The target was the Initiator Rep protein domain-containing protein from Enterococcus.

Target sequence: MTHSQSKQFGTNQILLKQEGKELLNELNLRISDSTGIHKKSYEKIYLEVRLMTDTIENSNQKKGRISYHIFIVDQWDFSDELGIRLLNFKEQYLNLKK

Starting nanobody (VHH) sequence: QVQLVESGGALVQPGGSLRLSCAASGFTSRVYLMKWYRQAPGKEREWVAGILNVGDPTKYEDSVKGRFTISRDDARNTVYLQMNSLKPEDTAVYYCAKSVVIPGVTIRHYWGQGTQVTVSS

Modelled complex:
Amino acid sequence: MTHSQSKQFGTNQILLKQEGKELLNELNLRISDSTGIHKKSYEKIYLEVRLMTDTIENSNQKKGRISYHIFIVDQWDFSDELGIRLLNFKEQYLNLKK
Amino acid sequence: QVQLVESGGALVQPGGSLRLSCAASGFTSRVYLMKWYRQAPGKEREWVAGILNVGDPTKYEDSVKGRFTISRDDARNTVYLQMNSLKPEDTAVYYCAKSVVIPGVTIRHYWGQGTQVTVSS
């Protein structure tokens, strides 16, 4: 535990929820602008980000399986900043559920 | 505040090897991307290699694939660029860069000052 006693659950959850929504908006744009294997990759990522975003506030839900980091590690162009945002979002979400 | 310090640049002969280091200090993020860039005289700065701290995947610009290797040592907070089979066209100032996500906001980019690599007979 590296934070203050208050833990700031409300504030951290609000900020993470906002990032989740922004990621979903960006992924929607990518989906609409892409075809083939790229479109399928974005759609899979979208569903996982939506699951995480929708469950941020629910302390009773177990984590769903989140796997899109594998695609990003393997396939993502490192100059494309969306990839690091997606990895960071997953890490913050998982840390919230600990 | 992140600070990056490169070292290891030198004069080497063609075919030689050199290892560059990039020591990082300051704020540590859970997810970050470390990169090497280079800038030859009269040319634009170009990306050379990158490593992501999640799973340690690496990527390389085509002209250095198979010759250069990026790696990191988390305990020393340092990223390396091992350069083998050096060619005169590898002559450049080499820069390391770090990209991190600041909580709730944006991606920040930090740059080192650069280290000179010269490959000539």
């Amino acid at each position: 535990m590296t934070h203050s006693q208050s833990k700031q659950f409300g504030t951290n959850q609000i900020l993470l929820k906002q990032e989740g929504k922004e990621l979903l908006n960006e992924l929607n744009l990518r989906i609409s602008d892409s075809t083939g294997i790229h479109k399928k990759s974005y759609e899979k990522i979208y569903l996982e980000v939506r699951l995480m975003t929708d469950t941020i506030e629910n302390s009773n839900q177990k984590k769903g399986r989140i796997s899109y980091h594998i695609f990003i590690v393997d396939q993502w162009d490192f100059s494309d900043e969306l990839g690091i945002r997606l990895l960071n979002f997953k890490e913050q979400y998982l840390n919230l559920k600990k | 505040q992140v600070q990056l310090v490169e070292s290891g640049g030198a004069l080497v002969q063609p075919g030689g090897s050199l290892r560059l280091s990039c020591a990082a200090s300051g704020f540590t993020s859970r997810v970050y991307l470390m990169k090497w860039y280079r800038q030859a005289p009269g040319k634009e700065r170009e990306w050379v290699a990158g490593i992501l701290n999640v799973g340690d995947p690496t990527k390389y610009e085509d002209s250095v694939k198979g010759r250069f290797t990026i790696s990191r040592d988390d305990a020393r907070n340092t990223v390396y660029l091992q350069m083998n089979s050096l060619k005169p066209e590898d002559t450049a100032v080499y820069y390391c860069a770090k990209s991190v996500v600041i909580p709730g906001v944006t991606i920040r980019h930090y740059w080192g000052q650069g280290t000179q690599v010269t490959v000539s007979s």

All structures and effects on binding described here were computed, and none was tested by experiment.

The first mutant was I107T, in the binder's CDR3 (numbering is sequential along each chain). Ile107 lay against target Glu81 and Arg85. The change was predicted to be about neutral, so the starting design remained the baseline. Thr107 kept only the Glu81 contact, and elsewhere binder Lys59 lost its hydrogen bond to the backbone of target Trp76. A large hydrophobic side chain seemed unnecessary beside this charged pair.

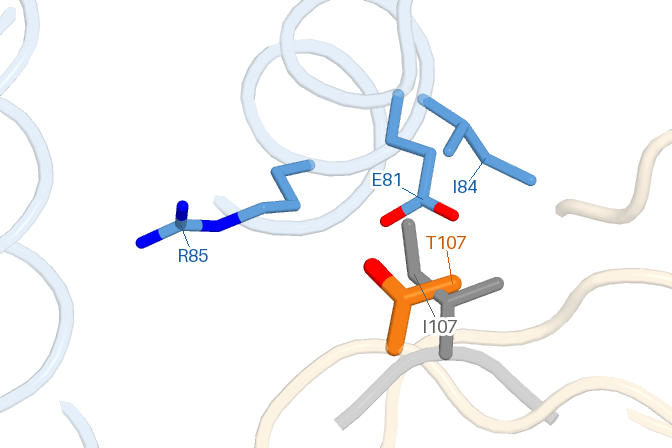
I107T beside target Glu81, Ile84 and Arg85, with the old side chain in gray, the new one in orange and the target's residues in blue. Only one of the repeated predictions is pictured each time, with dashes for its possible hydrogen bonds; the text counts only contacts that most of the models share.

R30S shortened a CDR1 arginine that rested on target Asn95. Predicted binding was preserved, and the baseline stayed as it was. Ser30 only grazed target Asn88 and Gln92, while binder His109 gained packing against target Glu81. The Asn95 contact apparently contributed little in this background.

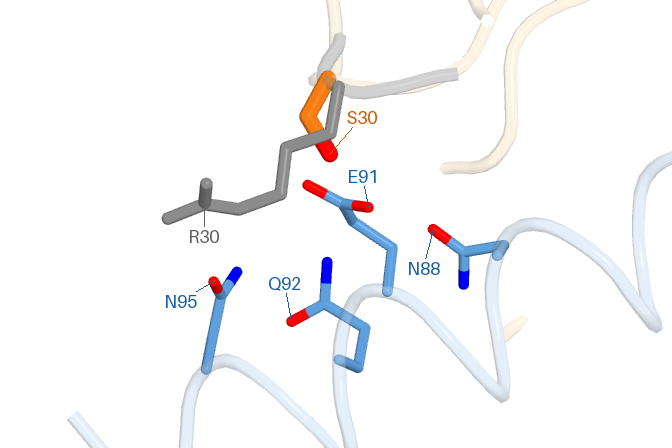
R30S with target Asn88, Glu91, Gln92 and Asn95.

R30N+K59M changed the same arginine together with CDR2 Lys59, which hydrogen-bonded to the backbone of target Trp76 and leaned on target Phe78. With both mutations built in, the binder was expected to be a looser partner, and the pair was dropped. The mutant could not be placed reliably on the target. Methionine lacks lysine's hydrogen-bonding amine, which offered one possible reason, but the two mutations were not separated.

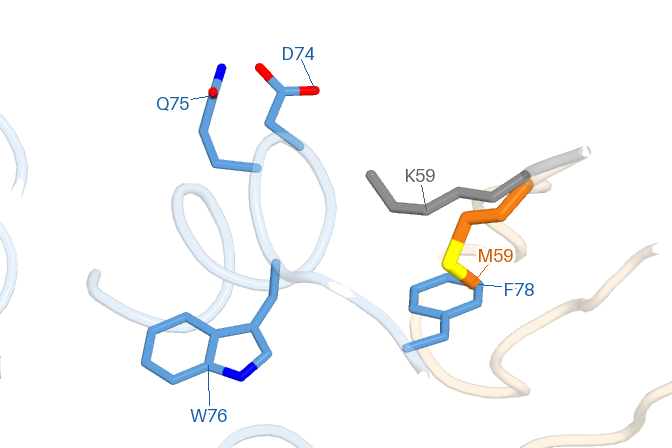
K59M near target Asp74, Gln75, Trp76 and Phe78, with the mutant laid onto the earlier design's pose.

L52V trimmed a CDR2 leucine that touched target Phe78 and Leu87. When it was introduced, modeled binding held steady, and the baseline kept Leu52. The mutant's pose was uncertain, so contacts could not explain why the smaller hydrophobic residue was tolerated.

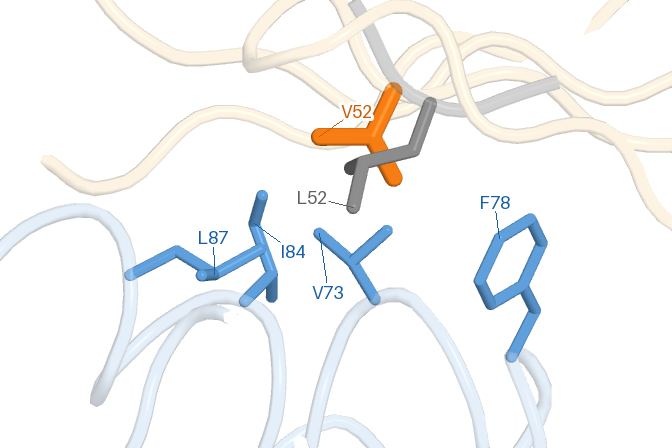
L52V with target Val73, Phe78, Ile84 and Leu87.

K59I+S99L replaced the lysine that contacted target Trp76 and Phe78, along with CDR3 Ser99, which only just reached target Ile84. Its predicted affinity came out behind the baseline, and it was set aside. No dependable pose emerged. Both mutants lacking Lys59 had now fared worse, which suggested that its hydrogen bond to the target backbone mattered, although each carried a second mutation.

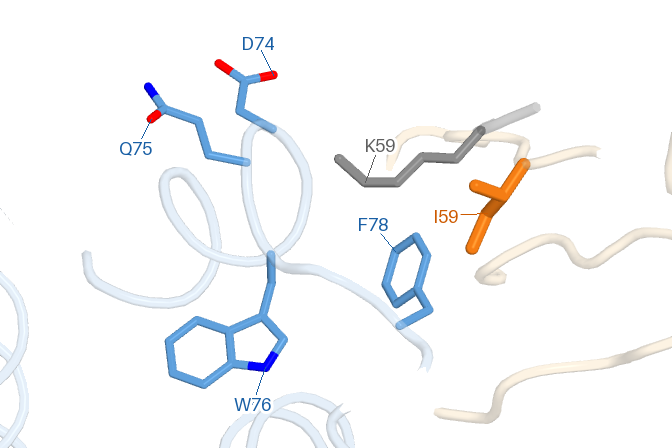
K59I near target Asp74, Gln75, Trp76 and Phe78.

I107L moved the branch point of the CDR3 side chain lying on target Glu81 and Arg85. This was probably a neutral change, according to the prediction, and it was not adopted. Leu107 kept target Glu81 and traded Arg85 for Ile84, apparently an even exchange.

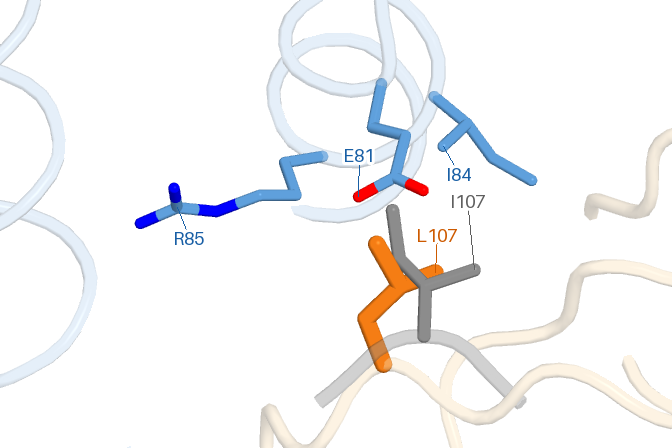
I107L with target Glu81, Ile84 and Arg85.

S99L+I107R altered two CDR3 residues: Ser99, at the edge of target Ile84, and Ile107, against target Glu81 and Arg85. Predicted binding was greatly enhanced, and this mutant became the baseline. Leu99 settled against target Glu81 and Ile84, whereas Arg107 found no lasting partner. Binder Arg108 formed a salt bridge with target Glu81, though it also approached the like charge of target Arg85. Binder Leu52 gained contact with target Val73, and binder Val101 lost target Ile84. Leucine plausibly filled space that serine had left open on the target helix, but this mutant alone could not assign the gain to either mutation.

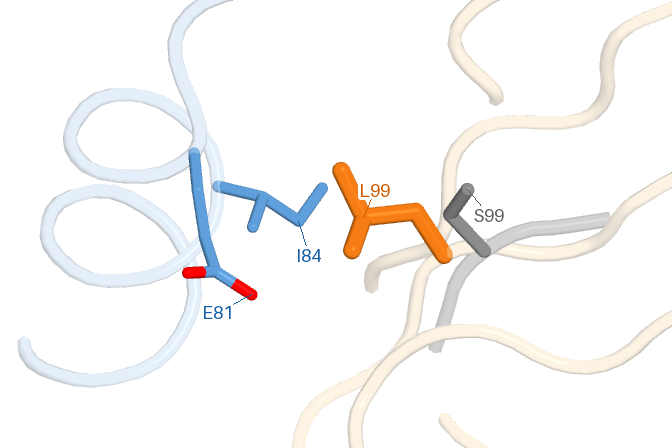
S99L with target Glu81 and Ile84.

G50L added a side chain at a CDR2 glycine that made only glancing contact with target Phe78. The modeled result was a looser partner for the target, so Gly50 stayed. Leu50 pressed on target Phe78 and Ser79, and gains elsewhere included a salt bridge from binder Lys35 to target Glu81. However, binder Leu52 and Val54 both lost target Val73, and binder Val31 lost target Asn88. The added bulk may have shifted the binder off packing that was worth more than the new contacts.

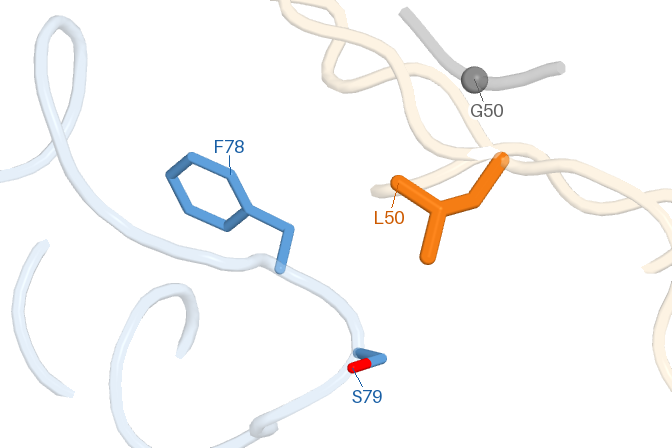
G50L with target Phe78 and Ser79.

I51L changed the neighboring CDR2 residue, which also only brushed target Phe78. When it entered the baseline, computed binding improved, and it was carried forward with S99L+I107R. Leu51 touched target Phe78 just as lightly, so the contacts did not explain the gain.

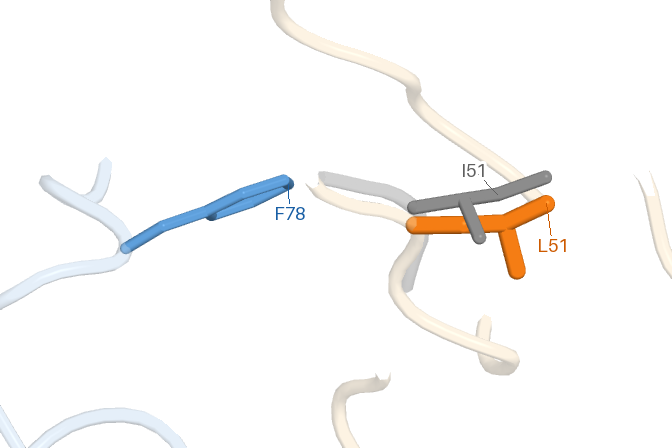
I51L with target Phe78.

P57A+P103R replaced two binder prolines. Pro57 in CDR2 sat on target Val73 and Phe78, while Pro103 in CDR3 skimmed target Leu15 and Gln92. Predicted affinity came out far behind the baseline, and both prolines were kept. Ala57 scarcely reached target Val73 and Phe78, and Arg103 only grazed target Leu15. Binder Arg108 lost its salt bridge to target Glu81 and left target Arg85, whose like charge now lay near binder Arg107. Binder Val105 gained contact with target Glu19. Thinner hydrophobic packing or a rearranged CDR3 could each have contributed to the loss.

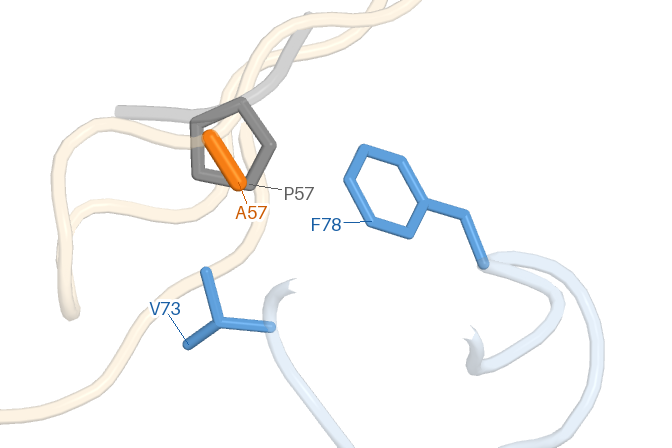
P57A with target Val73 and Phe78.

V101Q put a polar amide in place of CDR3 Val101, which in this baseline nestled against target Ile84, Arg85 and Asn88. The prediction marked it as a much worse binder, and it was discarded. Gln101 hydrogen-bonded to target Glu19 and retained Asn88, but no longer packed against Ile84 or Arg85. The new bond apparently did not repay the loss of a close nonpolar fit on the helix.

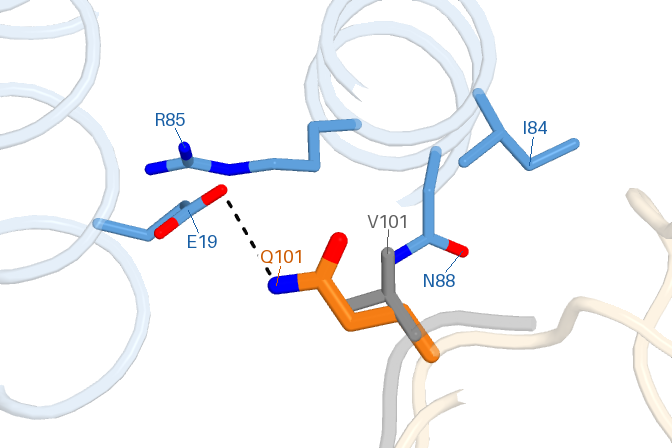
V101Q with target Glu19, Ile84, Arg85 and Asn88.

V101Y exchanged the same valine, on target Ile84, Arg85 and Asn88, for an aromatic residue. Modeled binding was diminished, and the baseline was unchanged. Tyr101 kept those contacts and added a backbone hydrogen bond to target Asn88, to which binder Ser29 also bonded. Binder Arg108, however, lost its salt bridge with target Glu81 and its packing on target Arg85. Taken with the glutamine result, this suggested that the site suited a compact hydrophobic residue, with a ring perhaps crowding its neighbors.

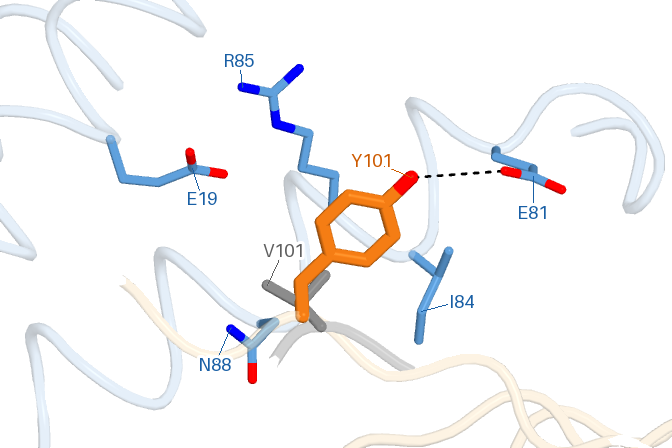
V101Y with target Glu19, Glu81, Ile84, Arg85 and Asn88.

L99F enlarged the CDR3 leucine that rested on target Glu81 and Ile84. With phenylalanine there, the binder was predicted to hold the target more loosely, so Leu99 remained. Phe99 kept both contacts and reached target Arg85. Binder Arg108 switched its salt bridge from target Glu81 to Glu19, and binder Lys35 paired with Glu81. Target Ile84 gained binder Leu33 but lost binder Val31. The ring probably fitted only by rearranging its surroundings.

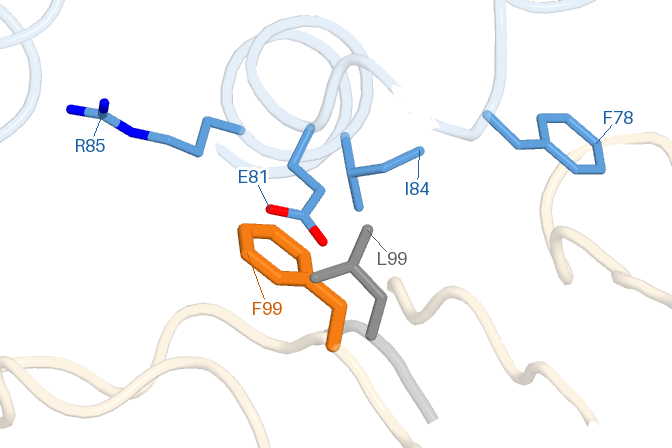
L99F with target Phe78, Glu81, Ile84 and Arg85.

R30Y+P103M changed CDR1 and CDR3 together. In this baseline, binder Arg30 packed and formed a salt bridge with target Glu91, hydrogen-bonded to target Asn95 and lay near the like charge of target Lys98. Binder Pro103 lightly touched target Leu15 and Gln92. When the pair was introduced, predicted binding declined sharply, and neither mutation was kept. The pose was too uncertain for contacts to be read. Loss of the salt bridge was one possible cause and a more flexible CDR3 another, since both mutants lacking Pro103 had fared much worse.

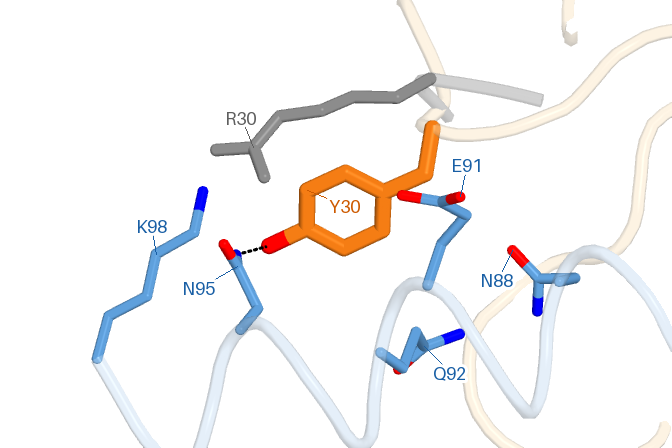
R30Y with target Asn88, Glu91, Gln92, Asn95 and Lys98.

T28S+V31I made two conservative changes in CDR1. Thr28 had no consistent target contact, whereas Val31 sat among target Ile84, Leu87, Asn88 and Glu91. Computed affinity fell far behind the baseline, which stayed in place. No reliable pose was obtained. The closely surrounded valine site may have lacked room for another carbon, but an effect of T28S could not be excluded.

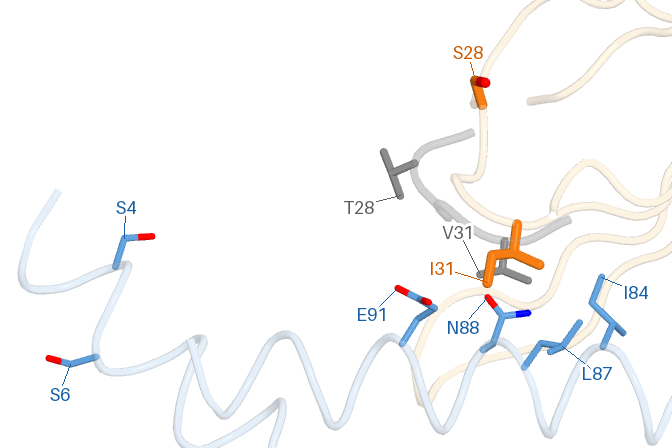
T28S+V31I with target Ser4, Ser6, Ile84, Leu87, Asn88 and Glu91.

R107T replaced the CDR3 arginine that had no stable contact with the target. The mutant was predicted to be a better binder and became the baseline. Thr107 hydrogen-bonded to target Glu81 and packed against Glu81 and Arg85. Binder Arg108 gave up its salt bridge to target Glu81 and its packing on Arg85, but also escaped that arginine's like charge. Threonine had only matched isoleucine in the starting design, where it made no such hydrogen bond, so its advantage here may have come from the new bond, from relief of charge repulsion, or both. The result also pointed indirectly to S99L as the source of the earlier large gain.

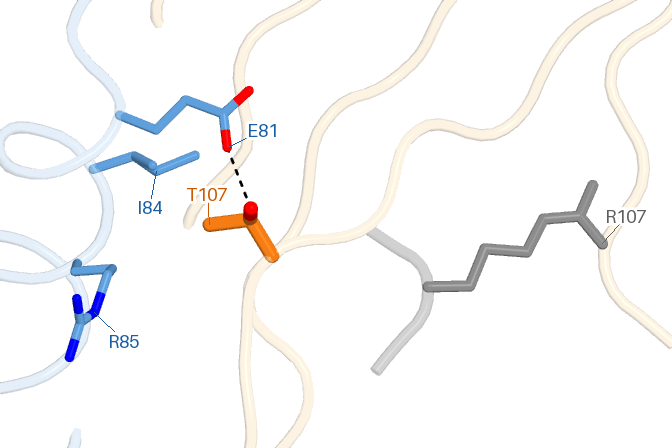
R107T with target Glu81, Ile84 and Arg85, the old binder laid onto the new pose.

P57I put a branched hydrophobic residue in place of the CDR2 proline on target Val73 and Phe78. Predicted binding was diminished, and Pro57 was retained. Ile57 touched the same target residues, so the contacts gave no explanation. Proline's ring may have held a backbone shape that neither isoleucine nor the earlier alanine maintained.

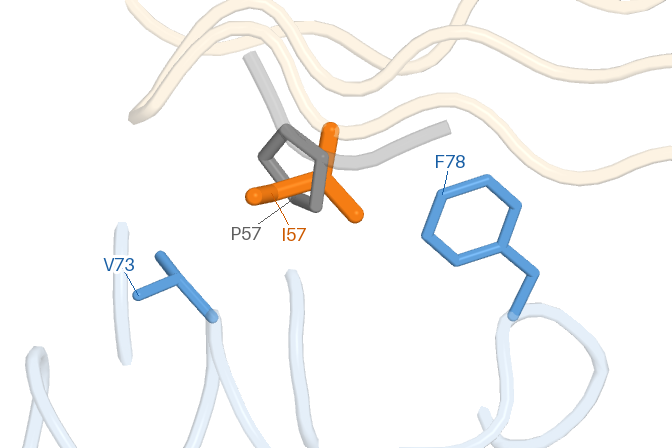
P57I with target Val73 and Phe78.

The best design overall carried I51L+S99L+I107T relative to the start. It was predicted to bind far better than the starting design, and its interface was modeled with confidence.

Final sequence: QVQLVESGGALVQPGGSLRLSCAASGFTSRVYLMKWYRQAPGKEREWVAGLLNVGDPTKYEDSVKGRFTISRDDARNTVYLQMNSLKPEDTAVYYCAKLVVIPGVTTRHYWGQGTQVTVSS

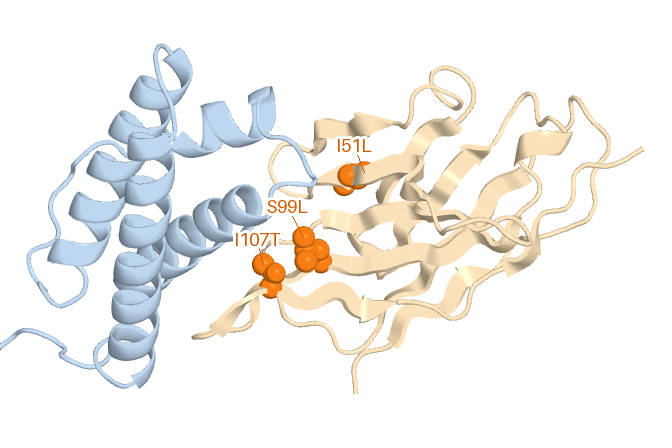
The whole final complex, with the target in pale blue, the binder in pale orange and the side chains that differ from the start as orange spheres.

The predictions favored a binder that covered two adjoining parts of the target with closely fitted, mostly nonpolar side chains. Along the target helix from Glu81 to Glu91, they preferred compact valines at binder positions 31 and 101 and leucine at 99, all meeting target Ile84. Polar contacts flanked these, with binder Thr107 hydrogen-bonding to target Glu81 and binder Arg30 pairing with target Glu91, although serine had served as well at position 30 in the starting design. Around target Phe78, Val73 and Leu87, the favored design used binder Leu33, Leu52, Val54 and Pro57, with Lys59 bonding to the backbone of target Trp76. Leucine was preferred at binder position 51 despite its slight contact.

The predictions argued against bulk at binder position 50, aromatic rings at 99 or 101, a long polar side chain at 101 and replacement of Pro57. They also cautioned against changing binder Val31, Lys59 or Pro103, though only on the evidence of double mutants. Extra contacts generally brought no predicted benefit when they came at the expense of existing hydrophobic packing.